# Reading the interface of a minibinder for a UPF0102 protein

The binder covers a mixed surface on UPF0102 protein GX556_02505, from Fibrobacterota. There, a helical face with nonpolar side chains and flanking arginines lies beside strand residues, a loop and the end of the target chain.

Target sequence: MNSVGSSENKRQKGNRGEQTAVEHLLSGGYSIICRQYRSKTGEIDIVARDSDGTLVFIEVKSSAGNFCGSPLYRVTPQKQRKLARMALQYITEHKISGTPCRFDVIAVVGNKIDHLKNAFLV

The starting design is a helical minibinder of 67 residues: QRLEDLSPDERFARHMRAFRLYLERNPGSEFYRRQAELGAAQWNRDPAEYLIRYQFLAQFLEFLLQE

Folding the sequences together gives this model.
Amino acid sequence: MNSVGSSENKRQKGNRGEQTAVEHLLSGGYSIICRQYRSKTGEIDIVARDSDGTLVFIEVKSSAGNFCGSPLYRVTPQKQRKLARMALQYITEHKISGTPCRFDVIAVVGNKIDHLKNAFLV
Amino acid sequence: QRLEDLSPDERFARHMRAFRLYLERNPGSEFYRRQAELGAAQWNRDPAEYLIRYQFLAQFLEFLLQE
Repeated sequence: MNSVGSSENKRQKGNRGEQTAVEHLLSGGYSIICRQYRSKTGEIDIVARDSDGTLVFIEVKSSAGNFCGSPLYRVTPQKQRKLARMALQYITEHKISGTPCRFDVIAVVGNKIDHLKNAFLV
Repeated sequence: QRLEDLSPDERFARHMRAFRLYLERNPGSEFYRRQAELGAAQWNRDPAEYLIRYQFLAQFLEFLLQE
């Protein structure tokens, strides 16, 4: 496989990681509500609904290396704050009330995907 | 102390504190004022369902307040 198209290759790797996460979610019975939900305070990669009705906010992390347990799943405190603000904005905008919610991280490492549910919360 | 170490009553108390502090910083937030009211009502009806439905929101407010 030749990697001559550098600009296309970089975009396709980023999009491929997120697309791989979407395909994983669909195969697991999730529905995709939106991708790349953006506001002034940041961005959420995927908003999805689990088969049990839980609203799931998803951070996708891509890497070429091997999985490395918890450190690969770590979302920095600063990033966690941004994701929390974004989730609260989504909840407010769509007037979501009394609905179970969570944050997940989907790690795409080389050809392997790993899905960590409830990846960050107190 | 982690939330997983707290009783349901202690978790609820911390959640209501988080709502109060958030609303002090954001006094015009009618949505979150309503969520605090609905959450408290749900707690009074069914504490287990309160945790399922409102814990996420309360935890995120706590997280944002840790600055």

Every structure and every effect on binding described here comes from computation, and none has been measured. Each design is made from, and compared with, the best one so far, called the reference.

## Design 1: L61V and F63Q

With L61V and F63Q, predicted affinity decreases sharply. Both sit in binder helix 3, where L61 grazes target L88 and F63 rests against target P77, Q80 and R81. The mutant cannot be placed reliably, so its contacts are unknown. Replacing a large nonpolar ring with a polar amide may be costly, but the two mutations cannot be judged separately.

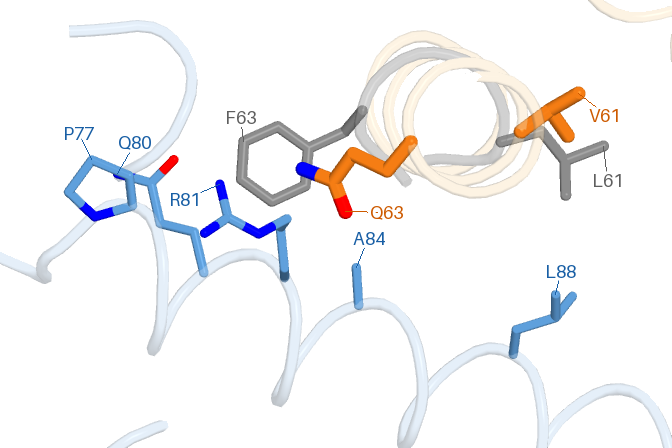
F63Q and L61V near target P77, Q80, R81, A84 and L88, with old side chains gray, new ones orange and target residues blue. Only one of the repeated predictions is pictured each time, with dashes for its possible hydrogen bonds; the text follows the consensus of the predictions, so the two can differ.

## Design 2: Y32V

Predicted affinity increases greatly with Y32V, in binder helix 2. The tyrosine lies against target L88 and hydrogen-bonds to its backbone and to target T92, whereas valine only brushes L88. Elsewhere, binder Y22 reaches L88 and binder F31 reaches target I96, while binder F56 loses target F57, R102 and F103. Removing the bulky ring may let the helices settle better, outweighing the lost hydrogen bonds. This design becomes the reference.

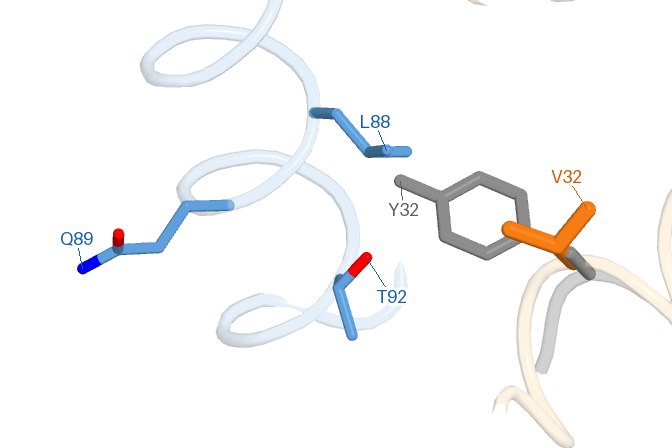
Y32V beside target L88, Q89 and T92.

## Design 3: F63L

F63L brings a large increase in predicted affinity. The phenylalanine contacts target Q80, R81, A84 and L121, and the leucine contacts target A84 and F120. A smaller side chain that stays nonpolar plausibly fits better between the target's helix and its tail. F63L joins Y32V in the reference.

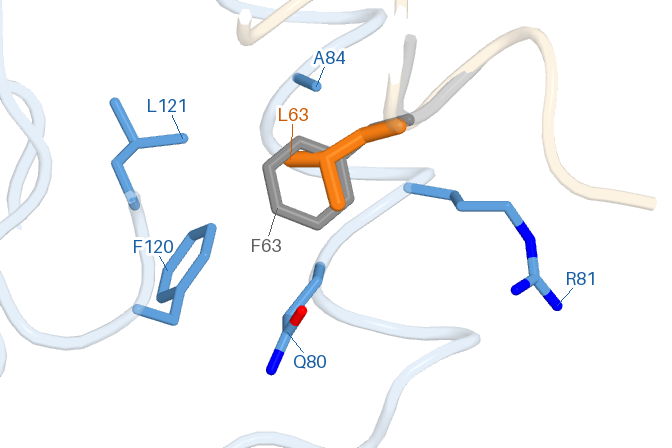
F63L among target Q80, R81, A84, F120 and L121.

## Design 4: L57F and L63E

Pairing L57F with L63E decreases predicted affinity steeply. In the reference, binder L57 lightly touches target L88 and I91, and binder L63 meets target A84 and F120. No dependable bound structure emerges for the mutant. A carboxylate among nonpolar neighbours could be responsible, as could crowding by the new ring.

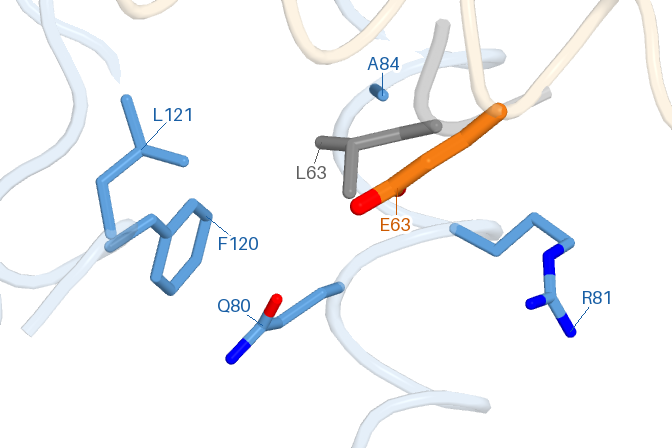
L63E with target Q80, R81, A84, F120 and L121.

## Design 5: Y54V and F56Y

Y54V and F56Y, both in binder helix 3, produce a large decrease in predicted affinity. Valine gives up the contact that Y54 makes with target G98. Binder residue 56 keeps target C101 but shifts from I91 to P100. Binder F60 gains C101 and loses target L121, and binder L63 loses target F120. The added hydroxyl may be unwelcome in a nonpolar site, although Y54V could contribute too.

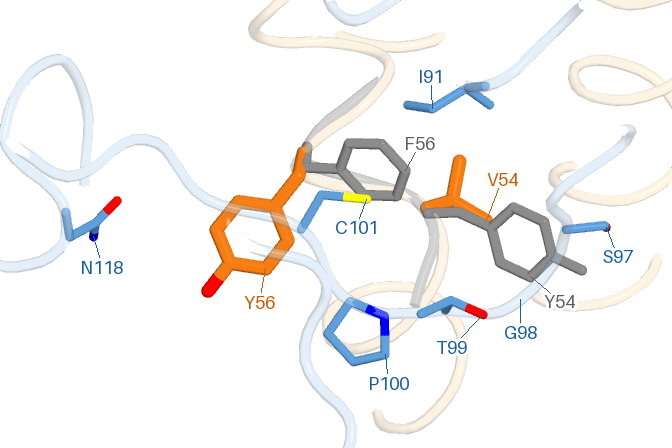
F56Y and Y54V near target I91, G98, P100 and C101.

## Design 6: F56L

F56L alone decreases predicted affinity strongly. Leucine still touches target C101 but trades target I91 for R102, and binder F60 loses target L121. This single mutation suggests that the site needs the reach and flat surface of phenylalanine, and that nonpolar character is not enough. The reference keeps F56.

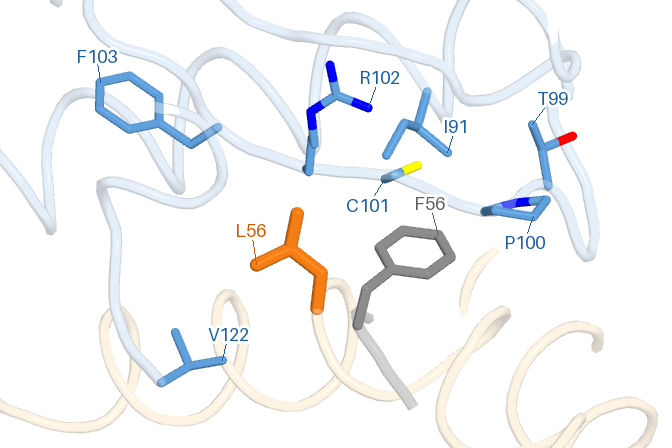
F56L beside target I91, C101, R102 and F103.

## Design 7: I52R and F60V

When I52R and F60V enter binder helix 3 together, predicted affinity increases. Arginine lies against target P100, as isoleucine does. Valine retains target A84 and F103 but releases A87 and L121. Binder F56 now reaches target F57 and A87, binder R11 hydrogen-bonds to the backbone of target V122, and binder F31 loses target I96. The smaller valine may leave room for F56, but neither mutation is tested alone. Both pass into the reference.

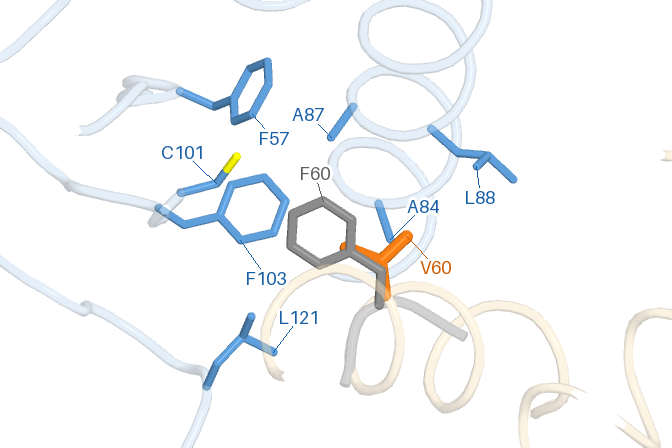
F60V among target F57, A84, A87, F103 and L121.

## Design 8: F56N and Q66R

Predicted affinity decreases with F56N and Q66R. In this reference, binder F56 nestles among target F57, A87, I91, C101, R102, F103 and L121, of which asparagine keeps only C101 and L121. In the binder's tail, Q66 skims target R81, while R66 finds no lasting partner. Binder R11 also loses its hydrogen bond, and binder L63 loses target Q80 and L121. A small polar group in the nonpolar pocket is the likelier cause, though the pairing leaves this unproven.

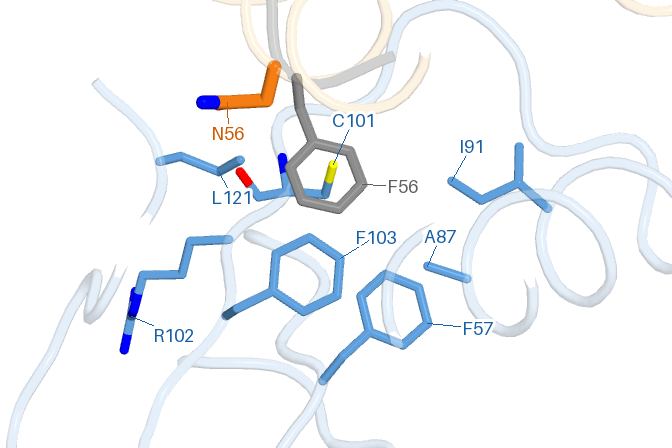
F56N with target F57, A87, I91, C101, F103 and L121.

## Design 9: Y54R

Y54R leaves predicted affinity about the same. Arginine preserves the contact with target G98 and adds a hydrogen bond to target S97, while binder R53 takes over target P100 from binder R52. A hydrogen bond to a loop may gain little if it merely replaces bonds to water. The mutation is not kept.

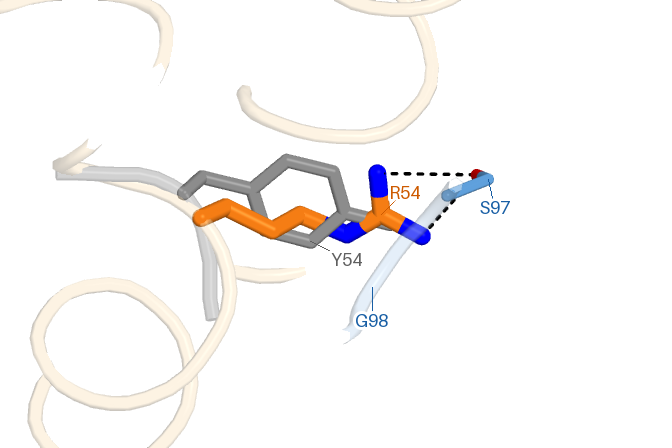
Y54R next to target S97 and G98.

## Design 10: V32I

With V32I, predicted affinity is essentially unchanged. The extra carbon turns a glancing contact with target L88 into a fuller one, without evident benefit. Either branched side chain seems to suit this position, and the reference retains valine.

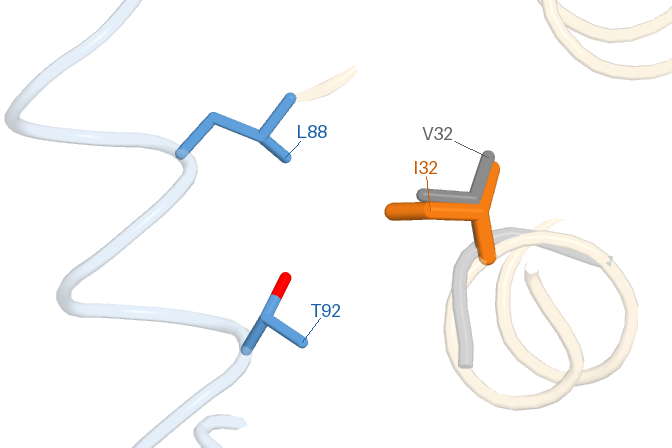
V32I facing target L88 and T92.

## Design 11: R53K and L63I

R53K and L63I make little difference to predicted affinity. Lysine stays against target G98 but lacks arginine's hydrogen bond to that backbone. Isoleucine keeps target A84 and exchanges Q80 and L121 for R81 and F120. Both mutations conserve side-chain character, which may explain the tolerance, although opposing effects could cancel. Neither is carried forward.

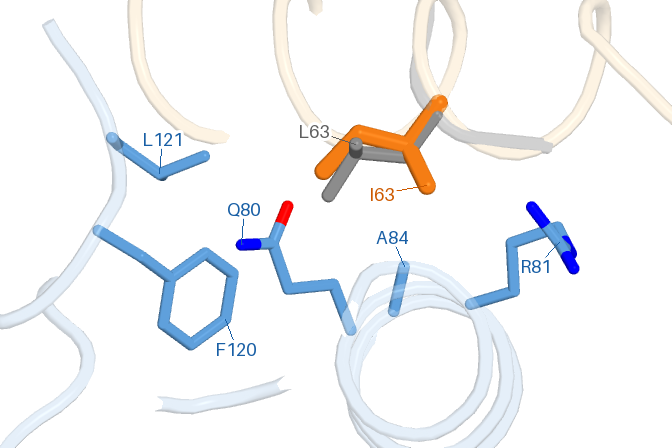
L63I among target Q80, R81, A84, F120 and L121.

## Design 12: Y22F

Predicted affinity holds steady with Y22F, in binder helix 1. Either ring leans on target L88, so the hydroxyl appears dispensable. The reference stays as it is.

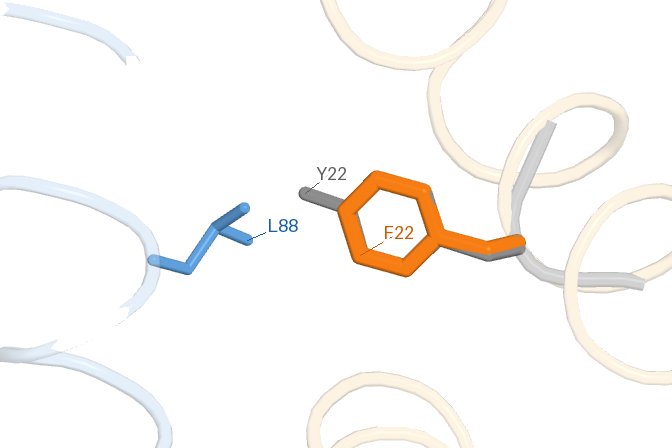
Y22F beside target L88.

## Design 13: F31W

After F31W, predicted affinity remains close to that of the reference. Tryptophan keeps target T92 and K95, gives up I91 and extends to I96 and S97. The larger ring seems to swap contact with the target's helix for contact with its loop at no net gain, and F31 stays.

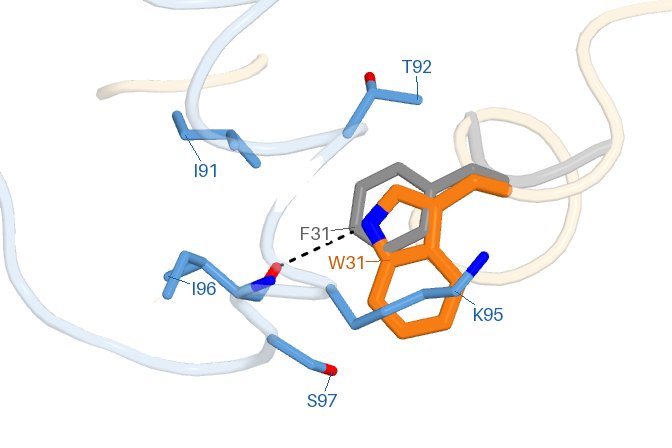
F31W near target I91, T92, K95, I96 and S97.

## Design 14: M16Q and E67Q

Together, M16Q and E67Q have no clear effect on predicted affinity. Binder residue 16, in helix 1, has no persistent target contact in either form. At the binder's end, the backbone hydrogen bond between E67 and target R81 disappears, as does the bond from binder R11 to target V122. These bonds appear to contribute little. Neither mutation is adopted.

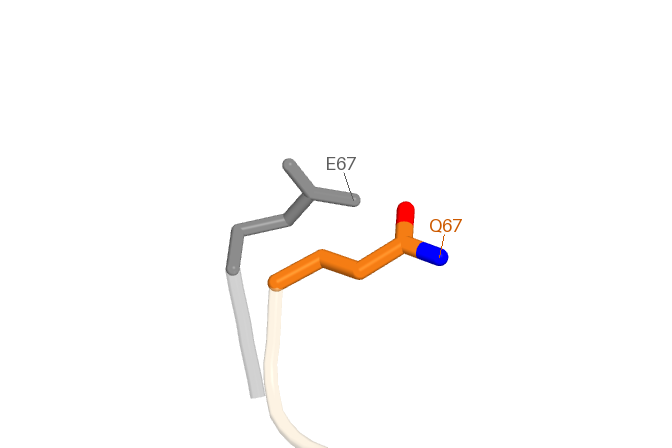
E67Q, with no target residue near enough to be drawn.

## Design 15: R11W

R11W yields much the same predicted affinity as the reference. Arginine hydrogen-bonds to the backbone of target V122, whereas tryptophan rests against that residue and binder Q55 supplies a bond to its backbone. The new contacts may compensate for the old one. R11 is retained.

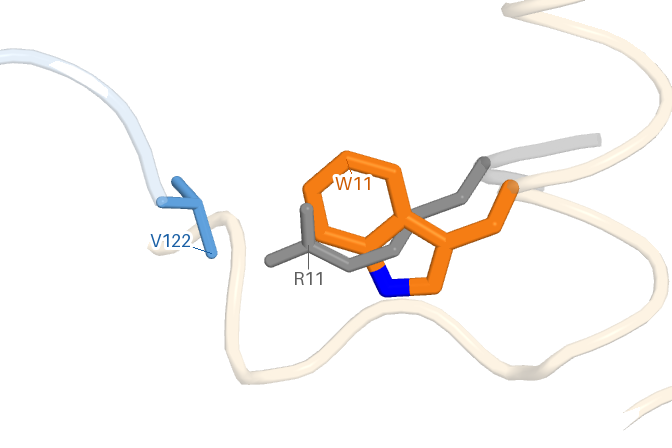
R11W next to target V122.

## Design 16: F31I and Y54L

Combining F31I with Y54L decreases predicted affinity. Isoleucine holds target T92 and K95 but loses I91, while leucine still meets target G98. Binder Q35 moves its hydrogen bond from target S97 to the I96 backbone, and target P100 passes from binder R52 to R53. Binder R11 loses its bond to target V122, and binder E67 gains a salt bridge with target R81. Losing I91 is an incomplete explanation, since F31W loses it without penalty. Reduced aromatic surface at either position may matter. The reference is unchanged.

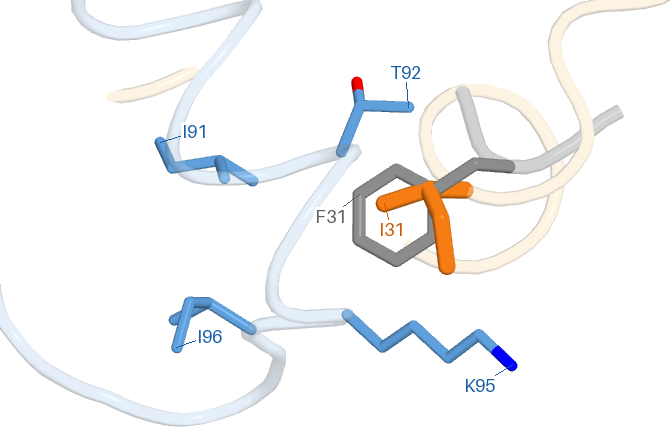
F31I with target I91, T92, K95 and I96.

## Design 17: L3V

L3V leaves predicted affinity roughly level. From the binder's opening loop, both side chains touch target V122, so the shorter one seems sufficient. The reference keeps leucine.

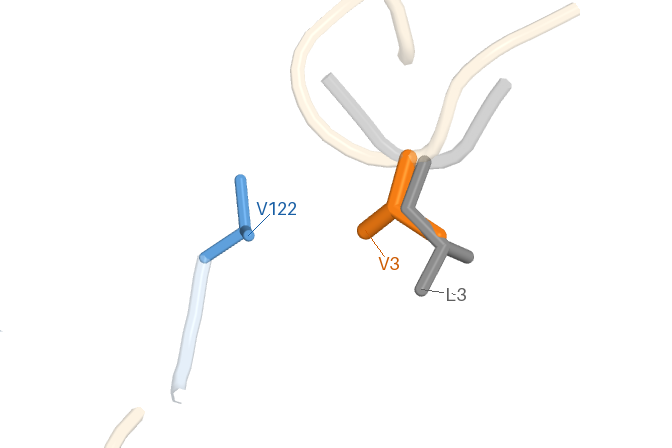
L3V beside target V122.

## The best design: Y32V, I52R, F60V and F63L

Design 7 ranks best overall, with a confidently modelled interface and far higher predicted affinity than the start.

Final sequence: QRLEDLSPDERFARHMRAFRLYLERNPGSEFVRRQAELGAAQWNRDPAEYLRRYQFLAQVLELLLQE

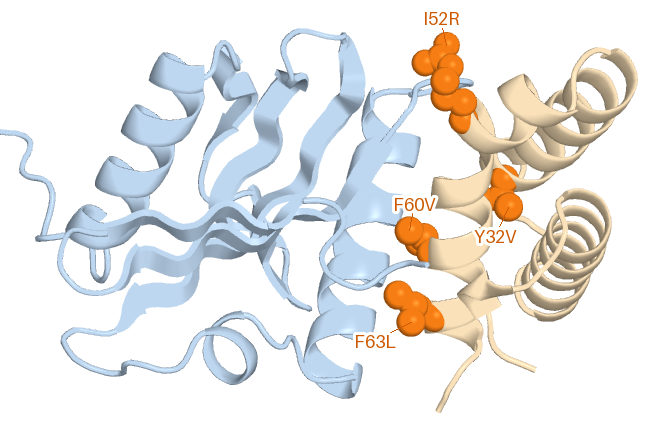
The whole final complex, with the target pale blue, the binder pale orange and side chains that differ from the start as orange spheres.

## What this target wants from a binder

The predictions favor a nonpolar core on binder helix 3, centred on phenylalanine at position 56, in the pocket around target I91, C101 and F103. Every design replacing it fares worse, including leucine alone. Nearby, they favor moderate size: leucine at binder position 63, with isoleucine apparently tolerated, and valine at 60, which is tested only alongside arginine at 52. Binder L61 and L64 extend this face along the target's helix.

Against target L88, valine or isoleucine at binder position 32 is preferred to tyrosine, despite tyrosine's hydrogen bonds. Either aromatic residue tried serves at binder positions 22 and 31. Around the rim, binder Q35, R53 and Q59 hydrogen-bond to the target's loops, but designs that add or remove a rim bond often show little change in predicted affinity.

The predictions argue against shrinking binder residue 56 or placing bulky rings at 32 and 63. With less certainty, because the mutations come in pairs, they also disfavor polar side chains at 56, polar or acidic ones at 63, and removing the rings at 31 and 54 together.